Q: The target is a putative SnoaL-like aldol condensation-catalyzing enzyme from Actinomycetes: MTGTDPTQDDQAKRNTEIVLTAMRELFGQKDLTAIDRYWAEPYVQHSPQMPNGLSTLRSVVPGLEGFSWEPQRTAAQGDLVFRHSIVHGWAPNPVAIVDIFRLENGRIVEHWDVVQDIVAADASANGNPMV

The starting binder is a nanobody: EVQLQASGGGLVQPGGSLRLSCAASGISVIDFSNSWYRQAPGKQREVVATIMVNGITIYQDSVEGRFTISRDMAKNTVYLQMNSLKPEDTAVYFCNAMKYAGPSISYWGQGTQVTVSS

Structure prediction before any mutation:
Amino acid sequence: MTGTDPTQDDQAKRNTEIVLTAMRELFGQKDLTAIDRYWAEPYVQHSPQMPNGLSTLRSVVPGLEGFSWEPQRTAAQGDLVFRHSIVHGWAPNPVAIVDIFRLENGRIVEHWDVVQDIVAADASANGNPMV
Amino acid sequence: EVQLQASGGGLVQPGGSLRLSCAASGISVIDFSNSWYRQAPGKQREVVATIMVNGITIYQDSVEGRFTISRDMAKNTVYLQMNSLKPEDTAVYFCNAMKYAGPSISYWGQGTQVTVSS
Repeated sequence: MTGTDPTQDDQAKRNTEIVLTAMRELFGQKDLTAIDRYWAEPYVQHSPQMPNGLSTLRSVVPGLEGFSWEPQRTAAQGDLVFRHSIVHGWAPNPVAIVDIFRLENGRIVEHWDVVQDIVAADASANGNPMV
Repeated sequence: EVQLQASGGGLVQPGGSLRLSCAASGISVIDFSNSWYRQAPGKQREVVATIMVNGITIYQDSVEGRFTISRDMAKNTVYLQMNSLKPEDTAVYFCNAMKYAGPSISYWGQGTQVTVSS
């Protein structure tokens, strides 16, 4: 039932898999060659901490110590992929991050994020984890 | 109450060195990403070096290998060591402290002039 025209579900699924694979290879495995496979210039960055361009990824990744991320939820709409994660080793305390990626031709070309310090469940009014 | 005091600018010959200092009060530099920006006359302000909260350093391509950003926690001060200076490095240099987690906040120091000429 996939032959009549492309669907947003198929593109969204493929783009989500690309993003998760790219992040696993680059940040999880520290494989800088993943940048050449899954990203493309011009790379537009909206996180205030990071300049535009892929050279920053090449600088940042080797220096990460104790870095880990655990994707909790993903969503996709059109050419955008959203990833909601707990991240360690990015800031002194664990953070919740929503990353938003835009893809063109199967390559990541644009990024936004929202970053929030994590409040532990036992310090939360509802007792639930933030992520 | 929060103040970033930039200093260490001056006149230097090409190939020379300067060290800029940004002394902070009212905040602890370890809680922030700290950056040095520069602005030449008629140009937009641009970031030249950043030391992130996690200690990772990022440099503009034109200064990489020549400039080094660092922090001294005991003095609550951020430094920019500038070596092999070129006339193109002539600018007013500003230090910045930014926290991007929860409420975002950014503080700026006043500028310090760096002039590289013979």

Where do they meet?

A: The site spans target helix residues such as T56 and V60, a strand from D113 to D117, and loops that include P48 to P51 and G89 to P92. The binder's CDR2 lies against V60, W90 and their neighbors, while its CDR3 reaches P48, Q49 and the strand. Numbering is sequential along each chain, with no antibody scheme. Every structure and outcome here is predicted by a model, and no binding was measured.

Q: The binder's M52, in CDR2, rests against target W90. What does M52->W do?

A: The variant ranks level with the start, which remains the baseline, meaning the best design so far. The tryptophan touches target M50, V60 and W90 and hydrogen-bonds to the Q49 backbone. These extra contacts bring no clear advantage.

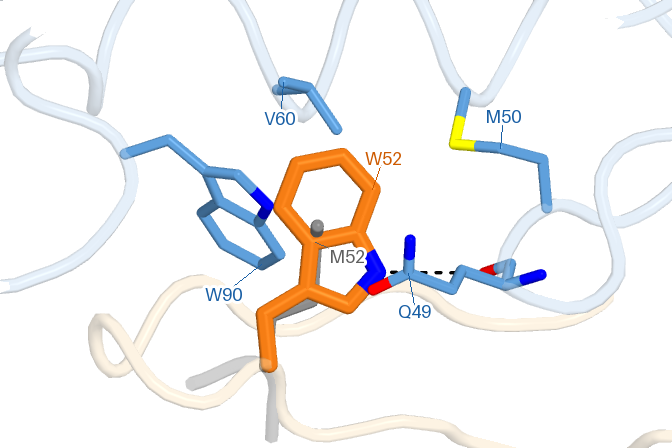
M52->W beside target Q49, M50, V60 and W90, with the old side chain gray, the new one orange and target residues blue. These views use one predicted model apiece and draw its polar contacts as dashes; only those that persist from model to model count as bonds in the text.

Q: Binder N54, also in CDR2, hydrogen-bonds to the backbone of target W90. What about N54->Y?

A: The predicted effect is negative, and the edit is dropped. The model cannot place this variant reliably, so its contacts are unknown. A long, rigid ring may fit poorly against this loop.

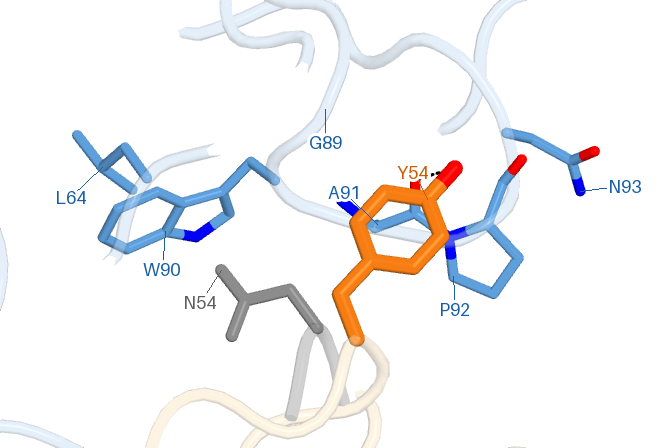
N54->Y with target L64 and G89 to N93.

Q: In the same CDR, I56 nestles against target V60, G63 and L64. How does I56->Y fare?

A: It ranks lower and is set aside. Again no trustworthy pose emerges. Tyrosine may be too bulky for a spot so close to the target helix.

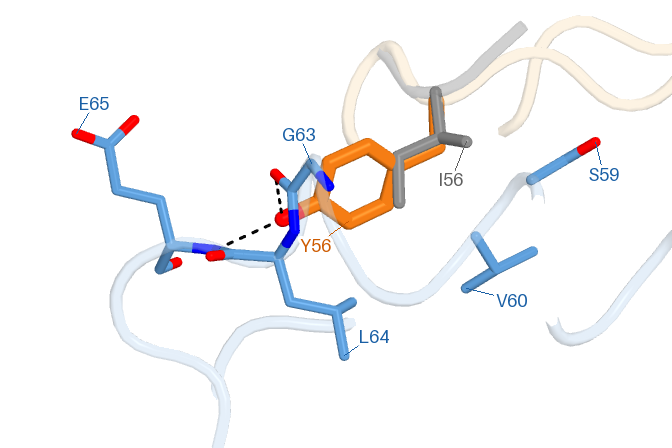
I56->Y near target S59, V60, G63, L64 and E65.

Q: Back at binder M52 and its contact with target W90, what happens with M52->F?

A: This edit is predicted to stabilize the complex, and it enters the baseline. Phenylalanine keeps W90 and adds target Q49 and M50. Nearby, binder V53 moves from target P92 to A91, and binder I58 loses target V60. A flat ring probably fills the space between the target loops better than flexible methionine, without tryptophan's extra bulk.

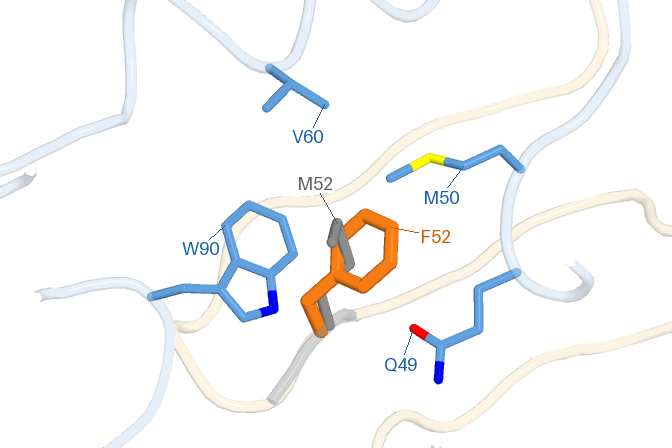
M52->F among target Q49, M50, V60 and W90.

Q: With F52 touching target Q49, M50 and W90, what does F52->L give?

A: The variant is less likely to bind, by the model, so F52 stays. Leucine reaches only W90, and binder M98 loses target Q49, although binder I58 regains target V60. Hydrophobic character alone seems insufficient to bridge the two loops.

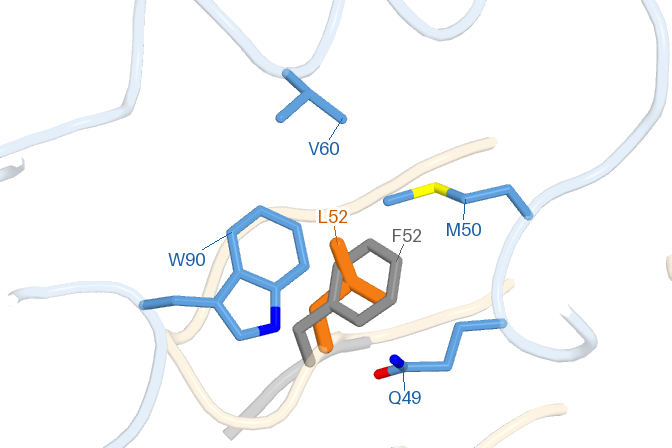
F52->L with target Q49, M50, V60 and W90.

Q: CDR2 residue I58 now lies against target M50, P51 and T56. And I58->V?

A: It ranks higher and is carried forward. Valine keeps the same partners, while binder D61 comes near target E41, a pairing of like charges that would not normally help. The contacts do not explain the gain.

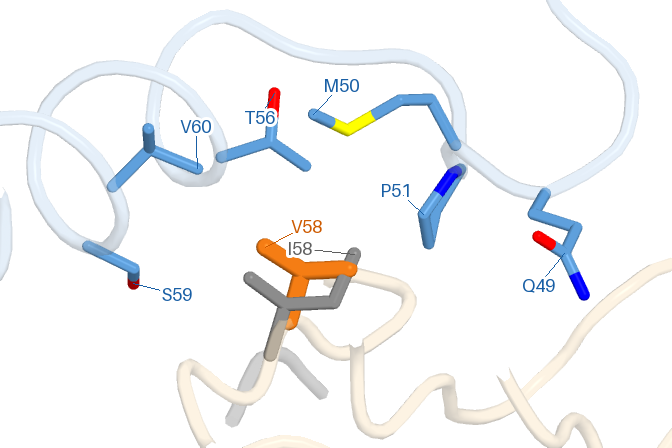
I58->V with target Q49, M50, P51, T56, S59 and V60.

Q: Binder N54 still has its hydrogen bond to the target W90 backbone. What is the effect of N54->I?

A: It is computed to be neutral, and the baseline is unchanged. Isoleucine leans on target W90 and A91, while binder Y100 shifts from target V115 toward A91 and P92. Nonpolar contact may make up for the lost hydrogen bond.

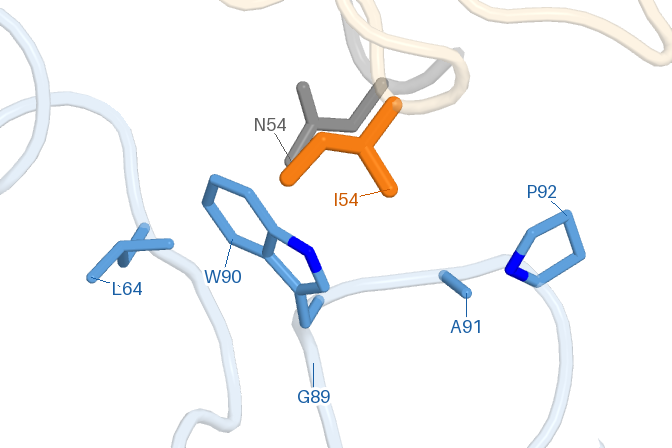
N54->I beside target L64 and G89 to P92.

Q: In CDR3, A101 only grazes target D117. What about A101->G?

A: The ranking hardly moves, so alanine stays. Glycine just brushes target V115, Q116 and D117. In this pose the methyl group appears to contribute little.

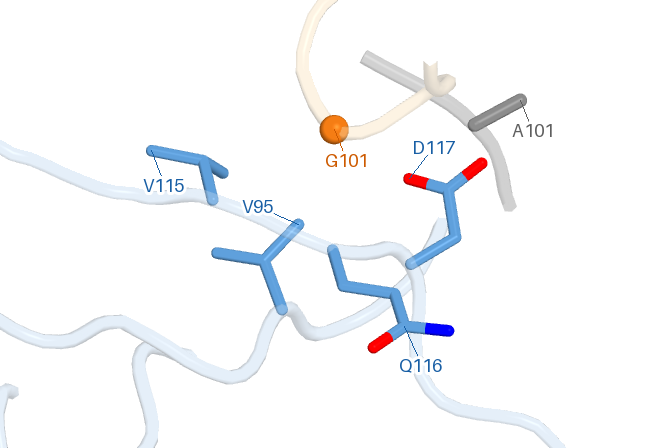
A101->G near target V95 and V115 to D117, with the old binder laid onto the new pose.

Q: In the current baseline, F52 contacts target M50 and W90. How does F52->D do?

A: It is predicted to destabilize the complex severely and is discarded. The model finds no dependable pose. The likely cost is removing the ring and placing a charge among nonpolar side chains.

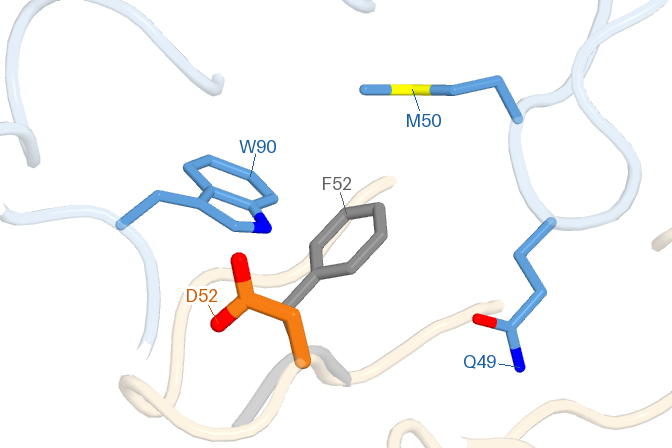
F52->D laid onto the earlier design's pose, with target Q49, M50 and W90.

Q: Binder V53 touches target A91, and N54 bonds to the target W90 backbone. What if V53->E and N54->I come together?

A: The pair is computed to be favorable, and both join the baseline. E53 rests on target P92, and I54 on W90 and A91. Binder S33 gains a hydrogen bond to target Q49, and binder Y100 bonds to the side chain and backbone of target D113. Since N54->I alone was neutral, the gain seems to need E53, either by itself or together with I54. No salt bridge appears to account for it.

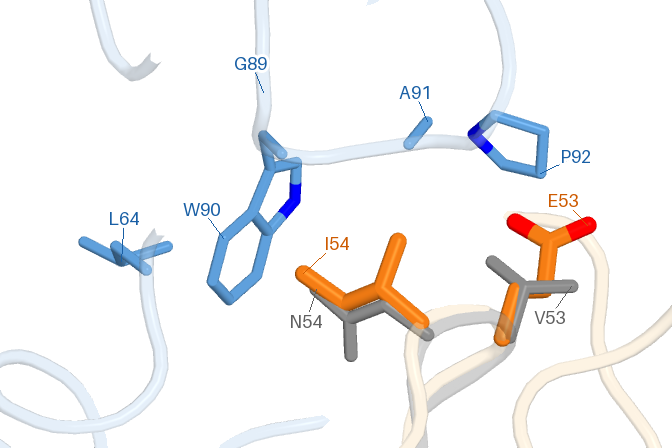
V53->E and N54->I along target G89 to P92, with L64.

Q: S33, in CDR1, now bonds to target Q49, and G102, in CDR3, makes a backbone-to-backbone hydrogen bond with target V115. What do S33->E and G102->I do jointly?

A: The variant ranks lower, and neither edit is kept. E33 touches Q49 without the hydrogen bond, and I102 only skims target Q116. Binder A101 also loses Q116, and binder E64 loses its bond to target S55. The larger side chains may disturb the fit, but their effects cannot be separated.

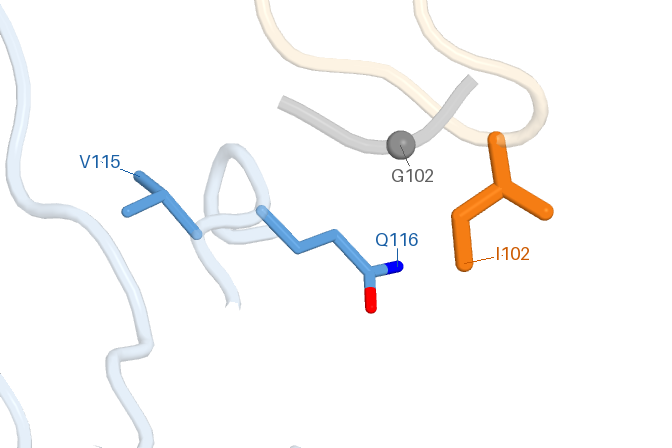
G102->I next to target V115 and Q116.

Q: From those same bonds to target Q49 and V115, what about S33->N with G102->S?

A: The predicted effect is negligible, so the baseline holds. N33 preserves the bond to Q49, while S102 has no lasting contact. Binder Y100 leaves target P48 and D113 for W90 and A91, which may offset the losses.

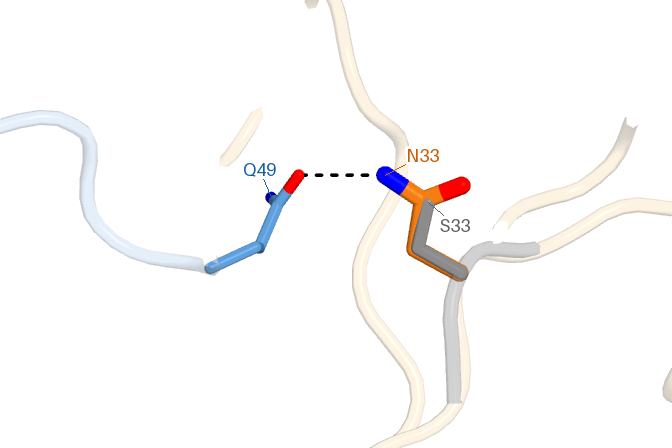
S33->N beside target Q49.

Q: Binder A101 now sits against target V115 and Q116. How does A101->G fare on this baseline?

A: Here it is computed to be unfavorable, and alanine is retained. Glycine makes only faint contact with V115. The same edit was neutral when alanine scarcely reached the target, so the methyl group seems to matter once it rests on the strand.

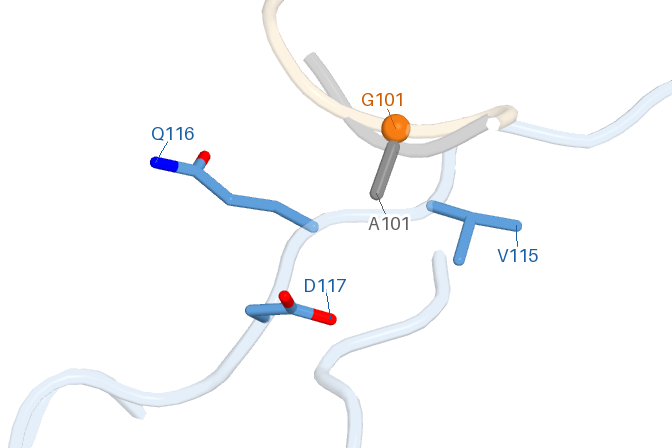
A101->G with target V115, Q116 and D117.

Q: Binder I56 still contacts target V60, G63 and L64. And I56->V?

A: By the model, the variant is less likely to bind, so I56 remains. Valine keeps V60 and G63 but falls short of L64, and binder E64 loses its bond to target S55. Taken with the tyrosine result, this suggests that the position is sensitive to size in both directions.

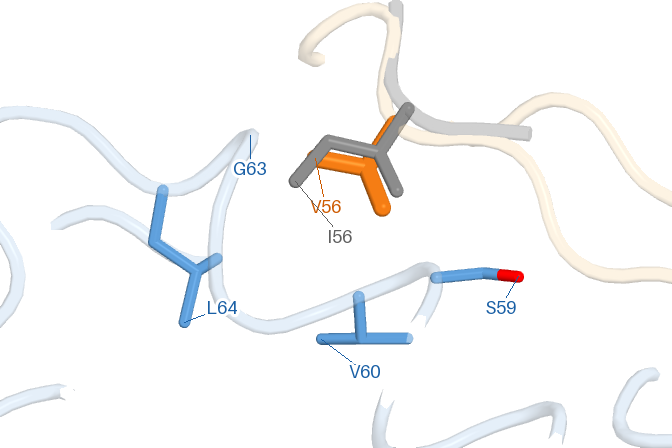
I56->V against target S59, V60, G63 and L64.

Q: G102 has its backbone bond to target V115. What does G102->S do alone?

A: It ranks about even with the baseline and is not adopted. Serine has no stable contact, and binder Y37 loses its bond to the target P48 backbone. Binder Y100 gives up P48 and the D113 backbone but bonds to target W90, while binder A101 gains target D117. CDR3 appears able to compensate by rearranging.

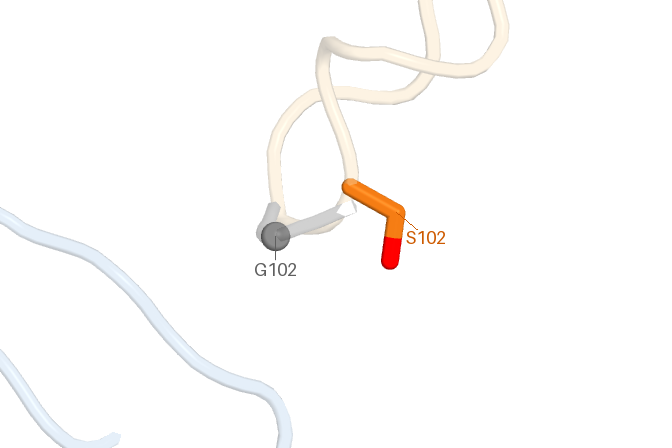
G102->S with the old binder laid onto the new pose and no target residue close enough to be drawn.

Q: T50, in CDR2, touches target Q49 and bonds to its backbone. Y100, in CDR3, contacts target P48 and V115 and bonds to D113. What comes of T50->I with Y100->F?

A: The predicted effect is negative, and both edits are dropped. The pose shifts, with I50 on target P51 and F100 against target Q49, W90, V95 and V115. Binder Y37, V47 and E53 lose their holds on target P48, P51 and P92, respectively. Each edit removes a hydroxyl group that may help position the binder, but neither can be blamed alone.

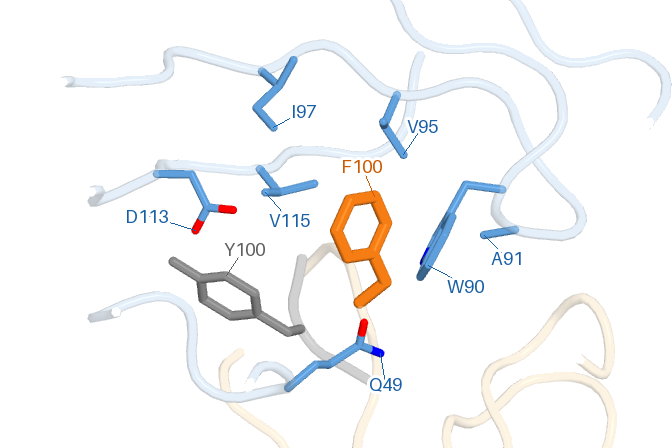
Y100->F among target Q49, W90, A91, V95, D113 and V115.

Q: Which design is best overall?

A: The one carrying M52->F, V53->E, N54->I and I58->V. It ranks far higher than the start, though confidence in its predicted interface is only moderate.

Its sequence is: EVQLQASGGGLVQPGGSLRLSCAASGISVIDFSNSWYRQAPGKQREVVATIFEIGITVYQDSVEGRFTISRDMAKNTVYLQMNSLKPEDTAVYFCNAMKYAGPSISYWGQGTQVTVSS

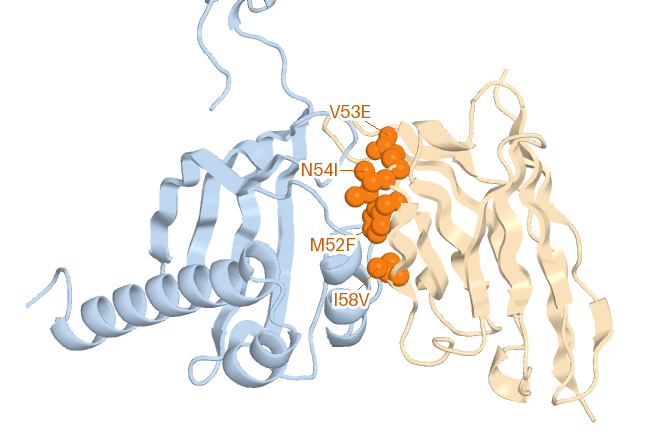
The whole final complex, with the target pale blue, the binder pale orange and side chains that differ from the start as orange spheres.

Q: What does this target want from a binder?

A: The predictions favor a closely fitted, largely nonpolar CDR2. That means phenylalanine at 52 between target M50 and W90, isoleucine at 56 reaching from target V60 to L64, and valine at 58 against target M50, P51 and T56. Binder E53 and I54 are favored as a pair along the target loop from W90 to P92.

Polar contacts surround this core: binder S33 and T50 bond to target Q49, binder Y37 to the P48 backbone, and binder Y100 to D113, though their separate contributions are unresolved. Alanine at 101 is preferred where it meets the target strand, and 102 tolerates glycine or serine.

The predictions disfavor aspartate at 52 most strongly, and also leucine there, tyrosine at 54 or 56, and valine at 56. They likewise argue against combining E33 with I102, or removing the hydroxyl groups at 50 and 100 together.